User: The target is an exosome subunit from Pyrobaculum, possibly just one domain of it, and the binder is a nanobody.

Target sequence: MRCRYVEISVIIHATESLERVLEALRNFFGPLPIVVEVYEGHHGNPIYLATSYVEDCDGLLDKLCAAFSREVPASRGEGEGLYYLRLDKQALARGQVRAVDHDDVVRLKIRTKGDLCTG

Starting nanobody: QVQLVESGGGLVQAGDSLRLSCAASGRTSSISLVAWFRQAPGKEREFVAAILWKQDNTYYADSVRGRFTISKDNAKNTVNLRMNSLKSEDTAIYYCAANTGKFGYVFLSARFFDYWGQGTQVTVSS

Predicted complex (target, then binder):
Amino acid sequence: MRCRYVEISVIIHATESLERVLEALRNFFGPLPIVVEVYEGHHGNPIYLATSYVEDCDGLLDKLCAAFSREVPASRGEGEGLYYLRLDKQALARGQVRAVDHDDVVRLKIRTKGDLCTG
Amino acid sequence: QVQLVESGGGLVQAGDSLRLSCAASGRTSSISLVAWFRQAPGKEREFVAAILWKQDNTYYADSVRGRFTISKDNAKNTVNLRMNSLKSEDTAIYYCAANTGKFGYVFLSARFFDYWGQGTQVTVSS
Repeated sequence: MRCRYVEISVIIHATESLERVLEALRNFFGPLPIVVEVYEGHHGNPIYLATSYVEDCDGLLDKLCAAFSREVPASRGEGEGLYYLRLDKQALARGQVRAVDHDDVVRLKIRTKGDLCTG
Repeated sequence: QVQLVESGGGLVQAGDSLRLSCAASGRTSSISLVAWFRQAPGKEREFVAAILWKQDNTYYADSVRGRFTISKDNAKNTVNLRMNSLKSEDTAIYYCAANTGKFGYVFLSARFFDYWGQGTQVTVSS
């Protein structure tokens, strides 16, 4: 198994549709269980944290590699096979996969045996 | 509609084990998630553990991880919470709750649960 795990997380603010963002995650990542936590924001408004942890993830890794023409713009973490990727949350809600550097993102932490994408 | 009935609460000593049961009836095929919440006096209702009804994935609050085990008995439509190594901090009314129709989502806030049992008291004496 090439993919050890993927951790997925996204912060969803009160000004956004919780249902739309959750649907976007399901549409791209598949029927993975998604944990939804609620926190109180600065003015008492809800802030949602949606997370998923996936261990059978070779298929997900293949989707990511295909979406980026096998050149996924992930940054490396400490140790072997650790990668971080930020996907534009709003683009994902429209069915588009786009890597970005800002904070309005779906965050991926990916642990692999070897390279992220293989030929 | 879904009805939930808790049982198994009681008075125990610190370090003891206790098993709570939540019997589900009615339109049980619509259940997507069952969770246990608890409420101590003067506090808000807090998440304890959850199980996805069809997928059997389990989730635990940090304060109970490693001590509590949630499981489902499909033949009886029953969700159980086995509580080991009980502490005085575990004293609370324990509630069983169900979410319906939102398969694959694990909600940790009481606001997302449509159906609730009446609660069962667990008291842990030192």

Where is the site?

Advisor: It centres on the target strand from Ile34 to Val38, with Pro33, Tyr48 and a helix bearing Leu18, Glu19, Leu22 and Arg26. The nanobody's CDR3 loop hydrogen-bonds backbone to backbone along that strand, with CDR2 alongside. Numbering is sequential along each chain, not an antibody scheme. Every structure and binding effect here is computed, not measured.

User: Each mutant alters the working design, the best nanobody so far. Does swapping leucine 52 to isoleucine and tyrosine 105 to glutamate make it stickier?

Advisor: No, it is predicted to be far less sticky. Leu52 in CDR2 rests on target Pro33, while Tyr105 in CDR3 lies against target Leu22, Arg26 and Ile34 and hydrogen-bonds to that arginine. The mutant has no reliable placement. Glutamate could pair with arginine, but probably cannot replace the ring's nonpolar contact.

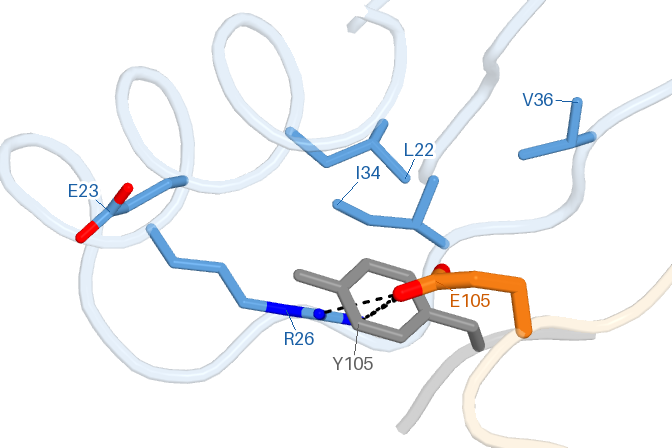
Tyrosine 105 to glutamate near target Leu22, Arg26 and Ile34, with the old side chain gray, the new orange and the target blue. Only one of the repeated predictions is pictured each time, with dashes for its possible hydrogen bonds; the description keeps to bonds found in a majority of the models.

User: Categorise tyrosine 105 to asparagine with leucine 108 to phenylalanine: affinity-enhancing, reducing or neutral?

Advisor: Strongly affinity-reducing in the prediction, with no dependable pose. Asparagine gives up the ring, while phenylalanine may crowd target Val35 and Glu37, where CDR3's Leu108 sits. Either could be responsible.

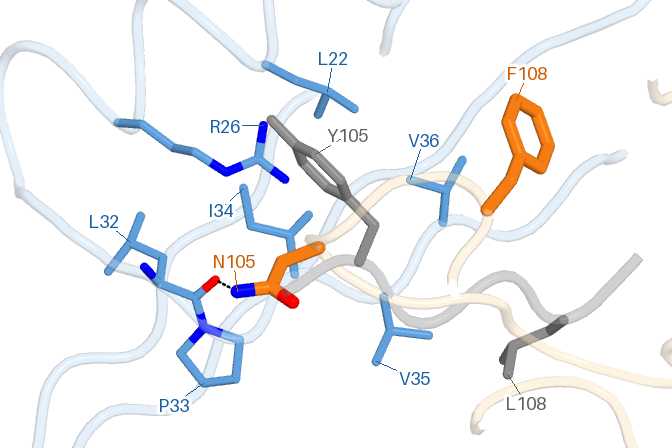
Tyrosine 105 to asparagine and leucine 108 to phenylalanine, near target Leu22, Arg26 and Val35.

User: Is leucine 52 to phenylalanine with tyrosine 59 to methionine an improvement or a regression?

Advisor: A large predicted regression. These CDR2 residues cover target Pro33 and Val35 respectively, and the mutant's position becomes uncertain. Both replacements are hydrophobic, so shape may matter more than greasiness.

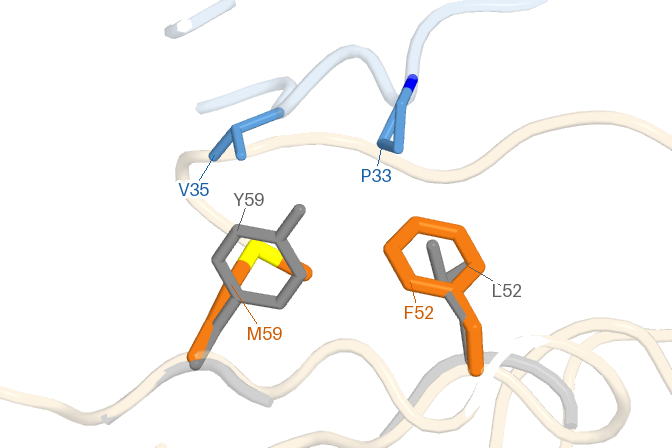
Leucine 52 to phenylalanine and tyrosine 59 to methionine, overlaid on the earlier pose by target Pro33 and Val35.

User: Does glycine 104 to asparagine with serine 109 to arginine give a stronger binder or a weaker one?

Advisor: A weaker one, as modelled. In CDR3, Gly104 bonds to target Ile34's backbone and Ser109 nestles against target Val38. Asn104 only grazes target Arg26, and Arg109 only grazes Val38. The nanobody shifts toward target Thr51 and Tyr53, losing contacts with Leu18, Arg26 and Val35.

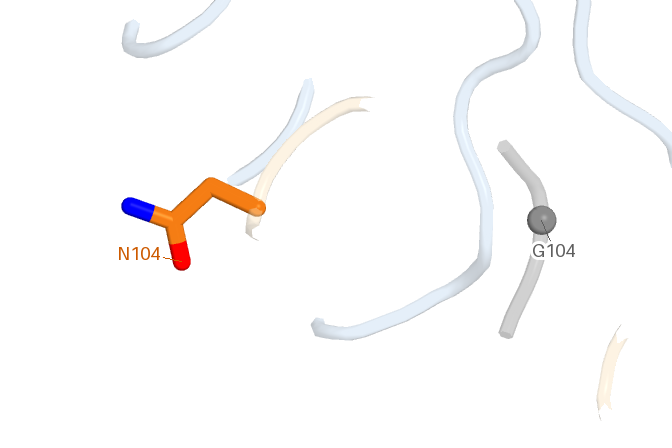
Glycine 104 to asparagine, with the old binder overlaid on the new pose.

User: Is glycine 104 to asparagine with phenylalanine 107 to tyrosine bad news for binding?

Advisor: Yes, very bad news by prediction. Phe107 in CDR3 leans on target Val36, but no convincing complex forms with these swaps. Asn104 is the shared suspect from the previous mutant, perhaps because the loop needs a bend that glycine makes easily.

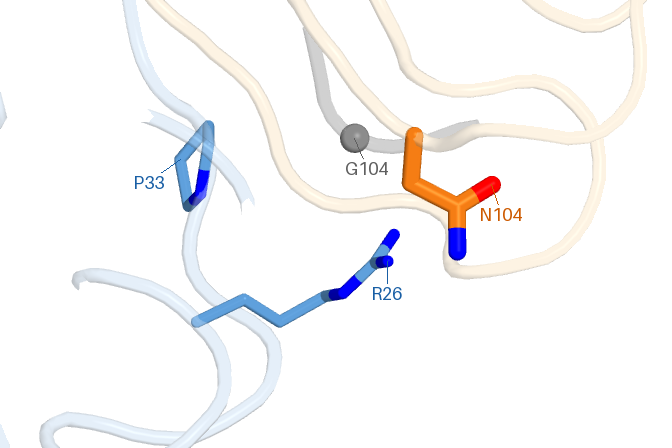
Glycine 104 to asparagine, near target Arg26 and Pro33.

User: Does glycine 104 to aspartate with serine 109 to glycine make it stickier?

Advisor: No, much less sticky in the model, and its placement is unresolved. Aspartate may disturb the backbone bond to target Ile34, while glycine removes the side chain touching target Val38.

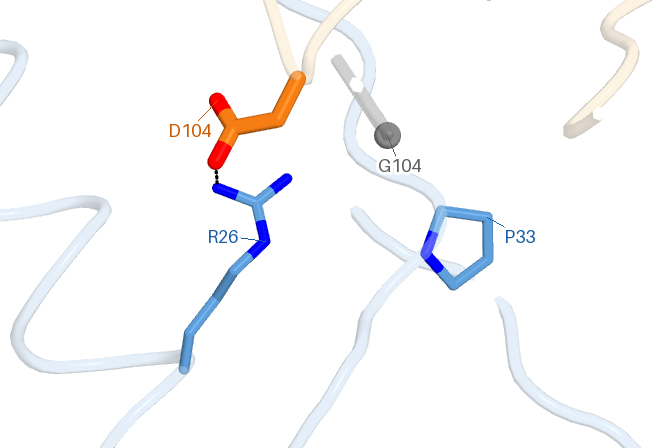
Glycine 104 to aspartate, near target Arg26 and Pro33.

User: How would you categorise phenylalanine 107 to histidine with arginine 111 to tyrosine?

Advisor: As sharply reducing predicted affinity, with no trustworthy pose. Histidine offers target Val36 a smaller, more polar ring. Arg111 in CDR3 only brushes target Val38, Pro46 and Tyr48, and a rigid tyrosine may not fit there.

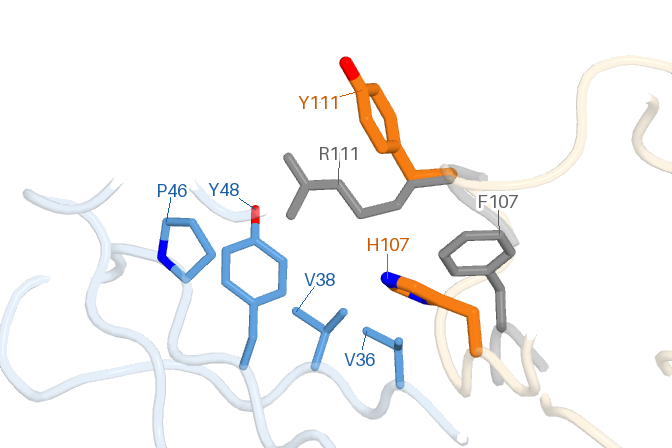
Phenylalanine 107 to histidine and arginine 111 to tyrosine, overlaid on the earlier pose by target Val36, Val38, Pro46 and Tyr48.

User: Leucine 52 to glutamate with arginine 111 to methionine: improvement or regression?

Advisor: A steep computed regression, leaving the binding position unclear. A charge probably suits target Pro33's nonpolar ring poorly, though losing Arg111's light contacts or its charge could also contribute.

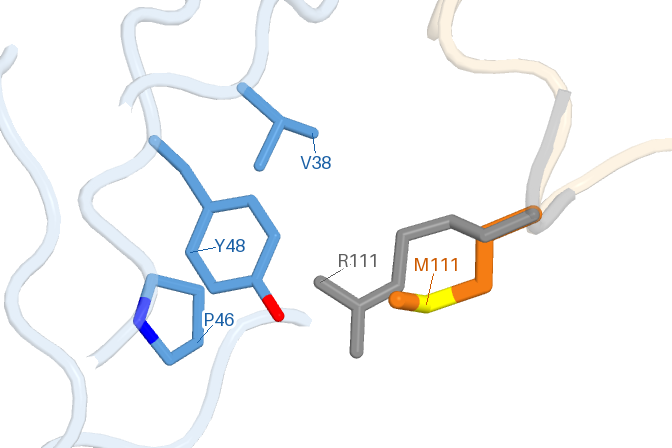
Arginine 111 to methionine, overlaid on the earlier pose by target Val38, Pro46 and Tyr48.

User: Is asparagine 57 to leucine with glycine 104 to serine stronger or weaker?

Advisor: Much weaker, the prediction says, and without a settled pose. Asn57 in CDR2 just skims target Pro33, a plausible partner for leucine. That suggests even serine may be too much at 104, although neither swap appears alone.

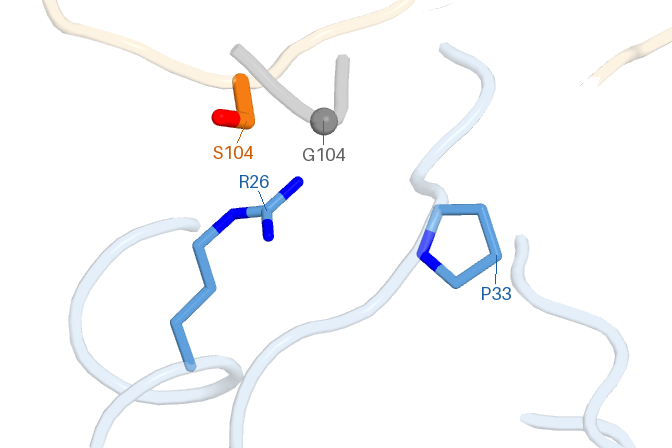
Glycine 104 to serine, near target Arg26 and Pro33.

User: Is serine 29 to phenylalanine with phenylalanine 107 to tyrosine bad news?

Advisor: No, it is predicted good news, and both swaps enter the working design. Position 29 in CDR1 has no lasting target contact either way, and Tyr107 keeps a ring on target Val36. The binder's Arg111 settles onto target Val38, while its Phe103 loses a backbone hydrogen bond to target Arg26. These contacts do not clearly explain the gain. Tyr107's acceptability here does point to Asn104 in their earlier pairing.

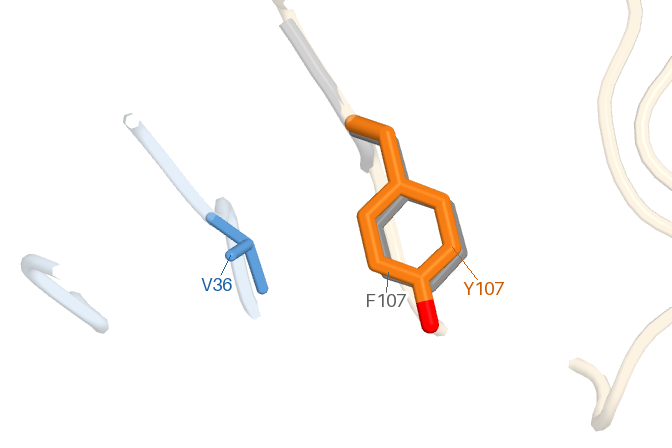
Phenylalanine 107 to tyrosine, beside target Val36.

User: Does leucine 52 to glycine with valine 106 to isoleucine make that design stickier?

Advisor: No, it is expected to be less sticky. Ile106 in CDR3 keeps valine's backbone bonds to target Ile34 and Val36 and its contact with Val35. Gly52, however, leaves target Pro33, the likelier cause. The binder's Gly104 also loses its bond to Ile34, and both it and Phe103 bond to target Arg26.

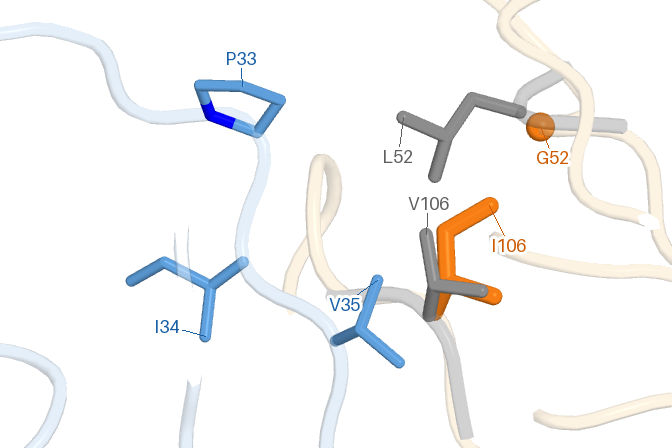
Valine 106 to isoleucine and leucine 52 to glycine, near target Pro33, Ile34 and Val35.

User: Which category fits leucine 52 to phenylalanine with glycine 104 to proline?

Advisor: Heavily affinity-reducing, as computed, with no credible docking. Proline stiffens the backbone and lacks an amide hydrogen, which may disrupt pairing with target Ile34. Phenylalanine may also crowd target Pro33.

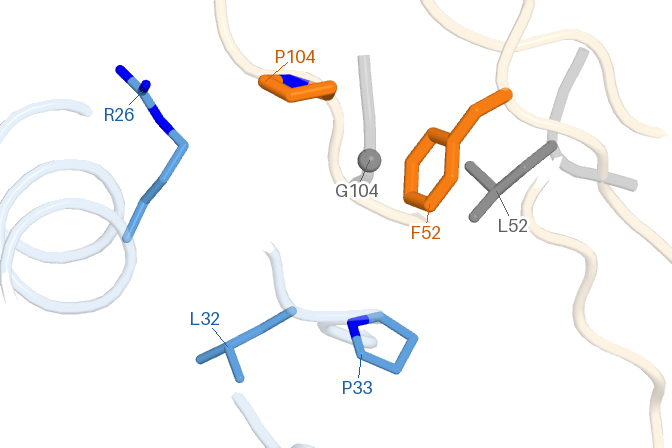
Glycine 104 to proline and leucine 52 to phenylalanine, near target Arg26, Leu32 and Pro33.

User: Is tyrosine 59 to leucine with phenylalanine 103 to glutamate an improvement or a regression?

Advisor: A major predicted regression, and the pose is indeterminate. Phe103 in CDR3 now hardly reaches target Arg26, so removing Tyr59's ring from target Val35 seems the likelier cause.

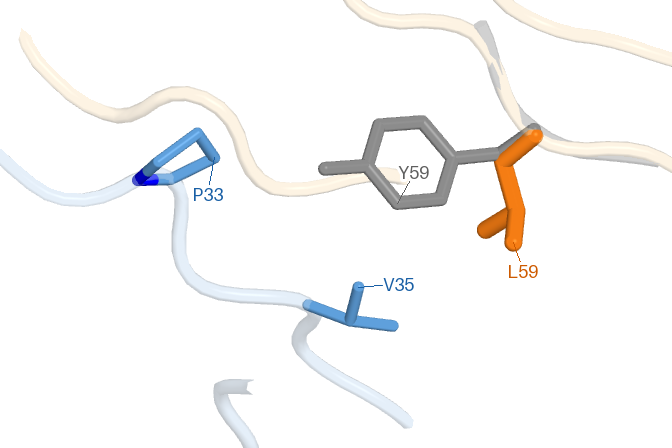
Tyrosine 59 to leucine, overlaid on the earlier pose by target Pro33 and Val35.

User: Stronger or weaker with tyrosine 105 to asparagine and phenylalanine 112 to arginine?

Advisor: Weaker in the model. Asn105 hydrogen-bonds to target Arg26 but gives up the packing against it, Leu22 and Ile34. Phe112 in CDR3 covers target Leu18, Val38 and Tyr48, whereas arginine merely brushes Leu18 and Tyr48. The binder's Leu108 loses its backbone bond to target Val36, and Ser109 and Arg111 leave Val38. Polar groups seem poor substitutes for these rings.

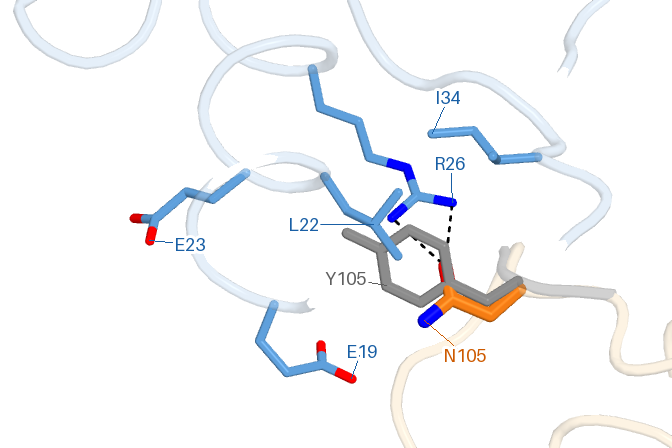
Tyrosine 105 to asparagine, near target Leu22, Arg26 and Ile34.

User: Is tyrosine 59 to threonine with phenylalanine 112 to alanine bad news?

Advisor: Yes, severely so for predicted binding, and no clear pose remains. Two rings become short side chains, probably uncovering target Val35 and the patch around Leu18 and Tyr48.

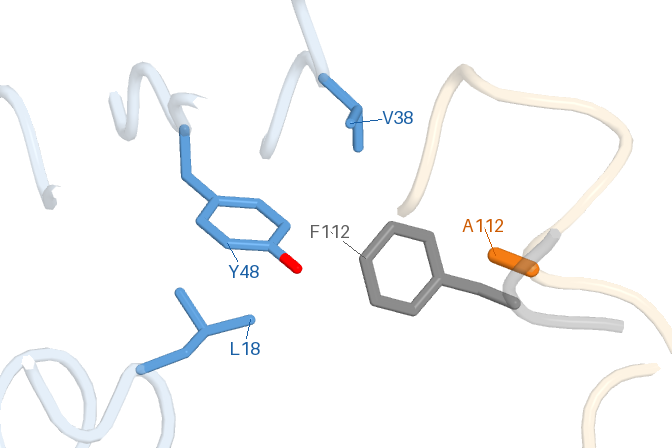
Phenylalanine 112 to alanine, near target Leu18, Val38 and Tyr48.

User: Does phenylalanine 103 to aspartate with leucine 108 to threonine make it stickier?

Advisor: Yes, it is predicted to be stickier, and this becomes the working design. Asp103, like phenylalanine, scarcely meets target Arg26. Thr108 keeps the backbone bond to target Val36 but sheds leucine's contacts with Val35 and Glu37. The binder's Asn57 closes onto target Pro33, while Arg111 eases off target Val38. Threonine's liking for strands or aspartate's charge near Arg26 may help, but the contacts do not settle it.

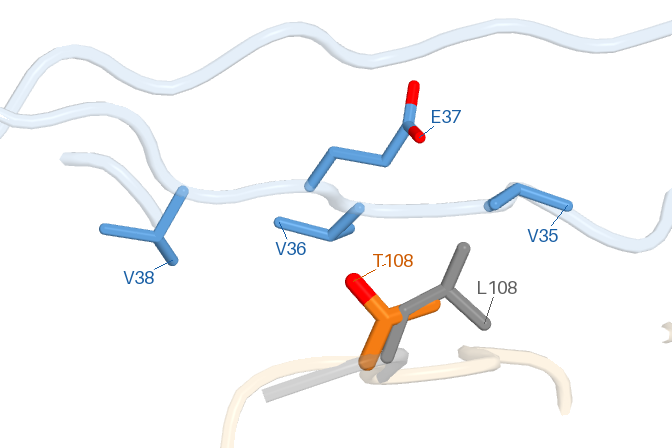
Leucine 108 to threonine, beside target Val35, Val36 and Glu37.

User: How do you categorise aspartate 103 to glutamate with phenylalanine 112 to glutamine?

Advisor: As affinity-reducing, by prediction. Glu103 gains a backbone hydrogen bond to target Arg26, but Gln112 only skims target Val36, Val38 and Tyr48 and leaves Leu18. The binder also loses Asn57's packing on target Pro33 and Lys102's salt bridges to target Glu19 and Glu23. Losing the ring plausibly outweighs the new bond.

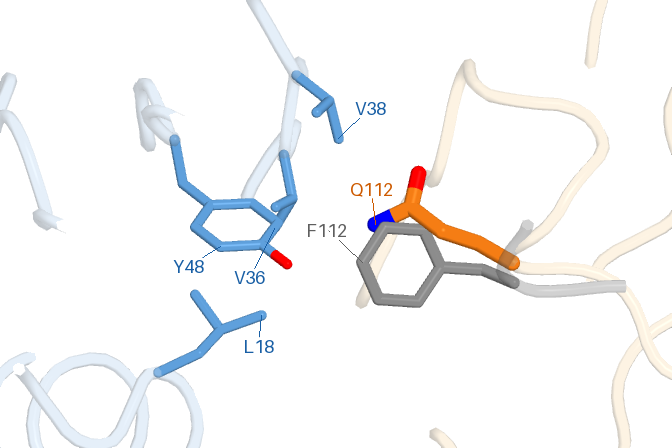
Phenylalanine 112 to glutamine, near target Leu18, Val36, Val38 and Tyr48.

User: Is asparagine 57 to phenylalanine with valine 106 to leucine an improvement or a regression?

Advisor: A predicted improvement, so both swaps are kept. Asn57 reaches only target Pro33, whereas Phe57 spans Pro33 and Val35. Leu106 retains the backbone bonds to target Ile34 and Val36 and the contact with Val35. Wider nonpolar coverage is a likely explanation, though neither swap is isolated.

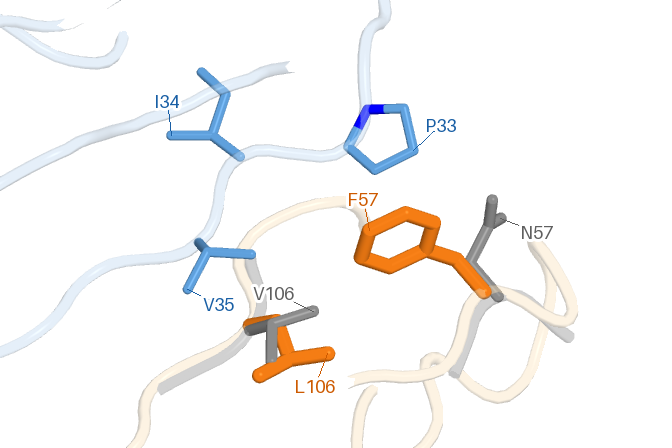
Valine 106 to leucine and asparagine 57 to phenylalanine, near target Pro33, Ile34 and Val35.

User: Which design is best overall?

Advisor: That last mutant, carrying Phe29, Phe57, Asp103, Leu106, Tyr107 and Thr108. It is predicted to bind far better than the starting nanobody, with a confidently modelled interface.

Final sequence: QVQLVESGGGLVQAGDSLRLSCAASGRTFSISLVAWFRQAPGKEREFVAAILWKQDFTYYADSVRGRFTISKDNAKNTVNLRMNSLKSEDTAIYYCAANTGKDGYLYTSARFFDYWGQGTQVTVSS

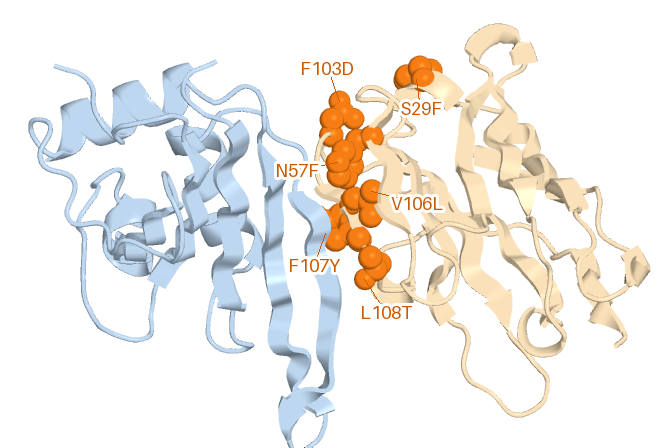
The final complex, with the target pale blue, the binder pale orange and side chains differing from the start as orange spheres.

User: What does this target want from a binder?

Advisor: The predictions favor a CDR3 whose backbone pairs with target Ile34 and Val36 through glycine at 104, an aliphatic residue at 106, and position 108, where threonine suffices. Around that pairing they favor rings: Tyr105 against target Leu22, Arg26 and Ile34, Tyr107 on target Val36, and Phe112 on target Leu18 and Tyr48. Small Ser109 fits against target Val38, and Lys102 supplies a positive charge for target Glu19.

In CDR2, they favor Leu52, Phe57 and Tyr59 covering target Pro33 and Val35, with the tyrosine also hydrogen-bonding to target Glu37.

They disfavor replacing Gly104, Leu52, Tyr59 or Arg111, and putting small or polar residues in place of the CDR3 rings. Because every mutant carries paired swaps, each preference for a single position remains an inference.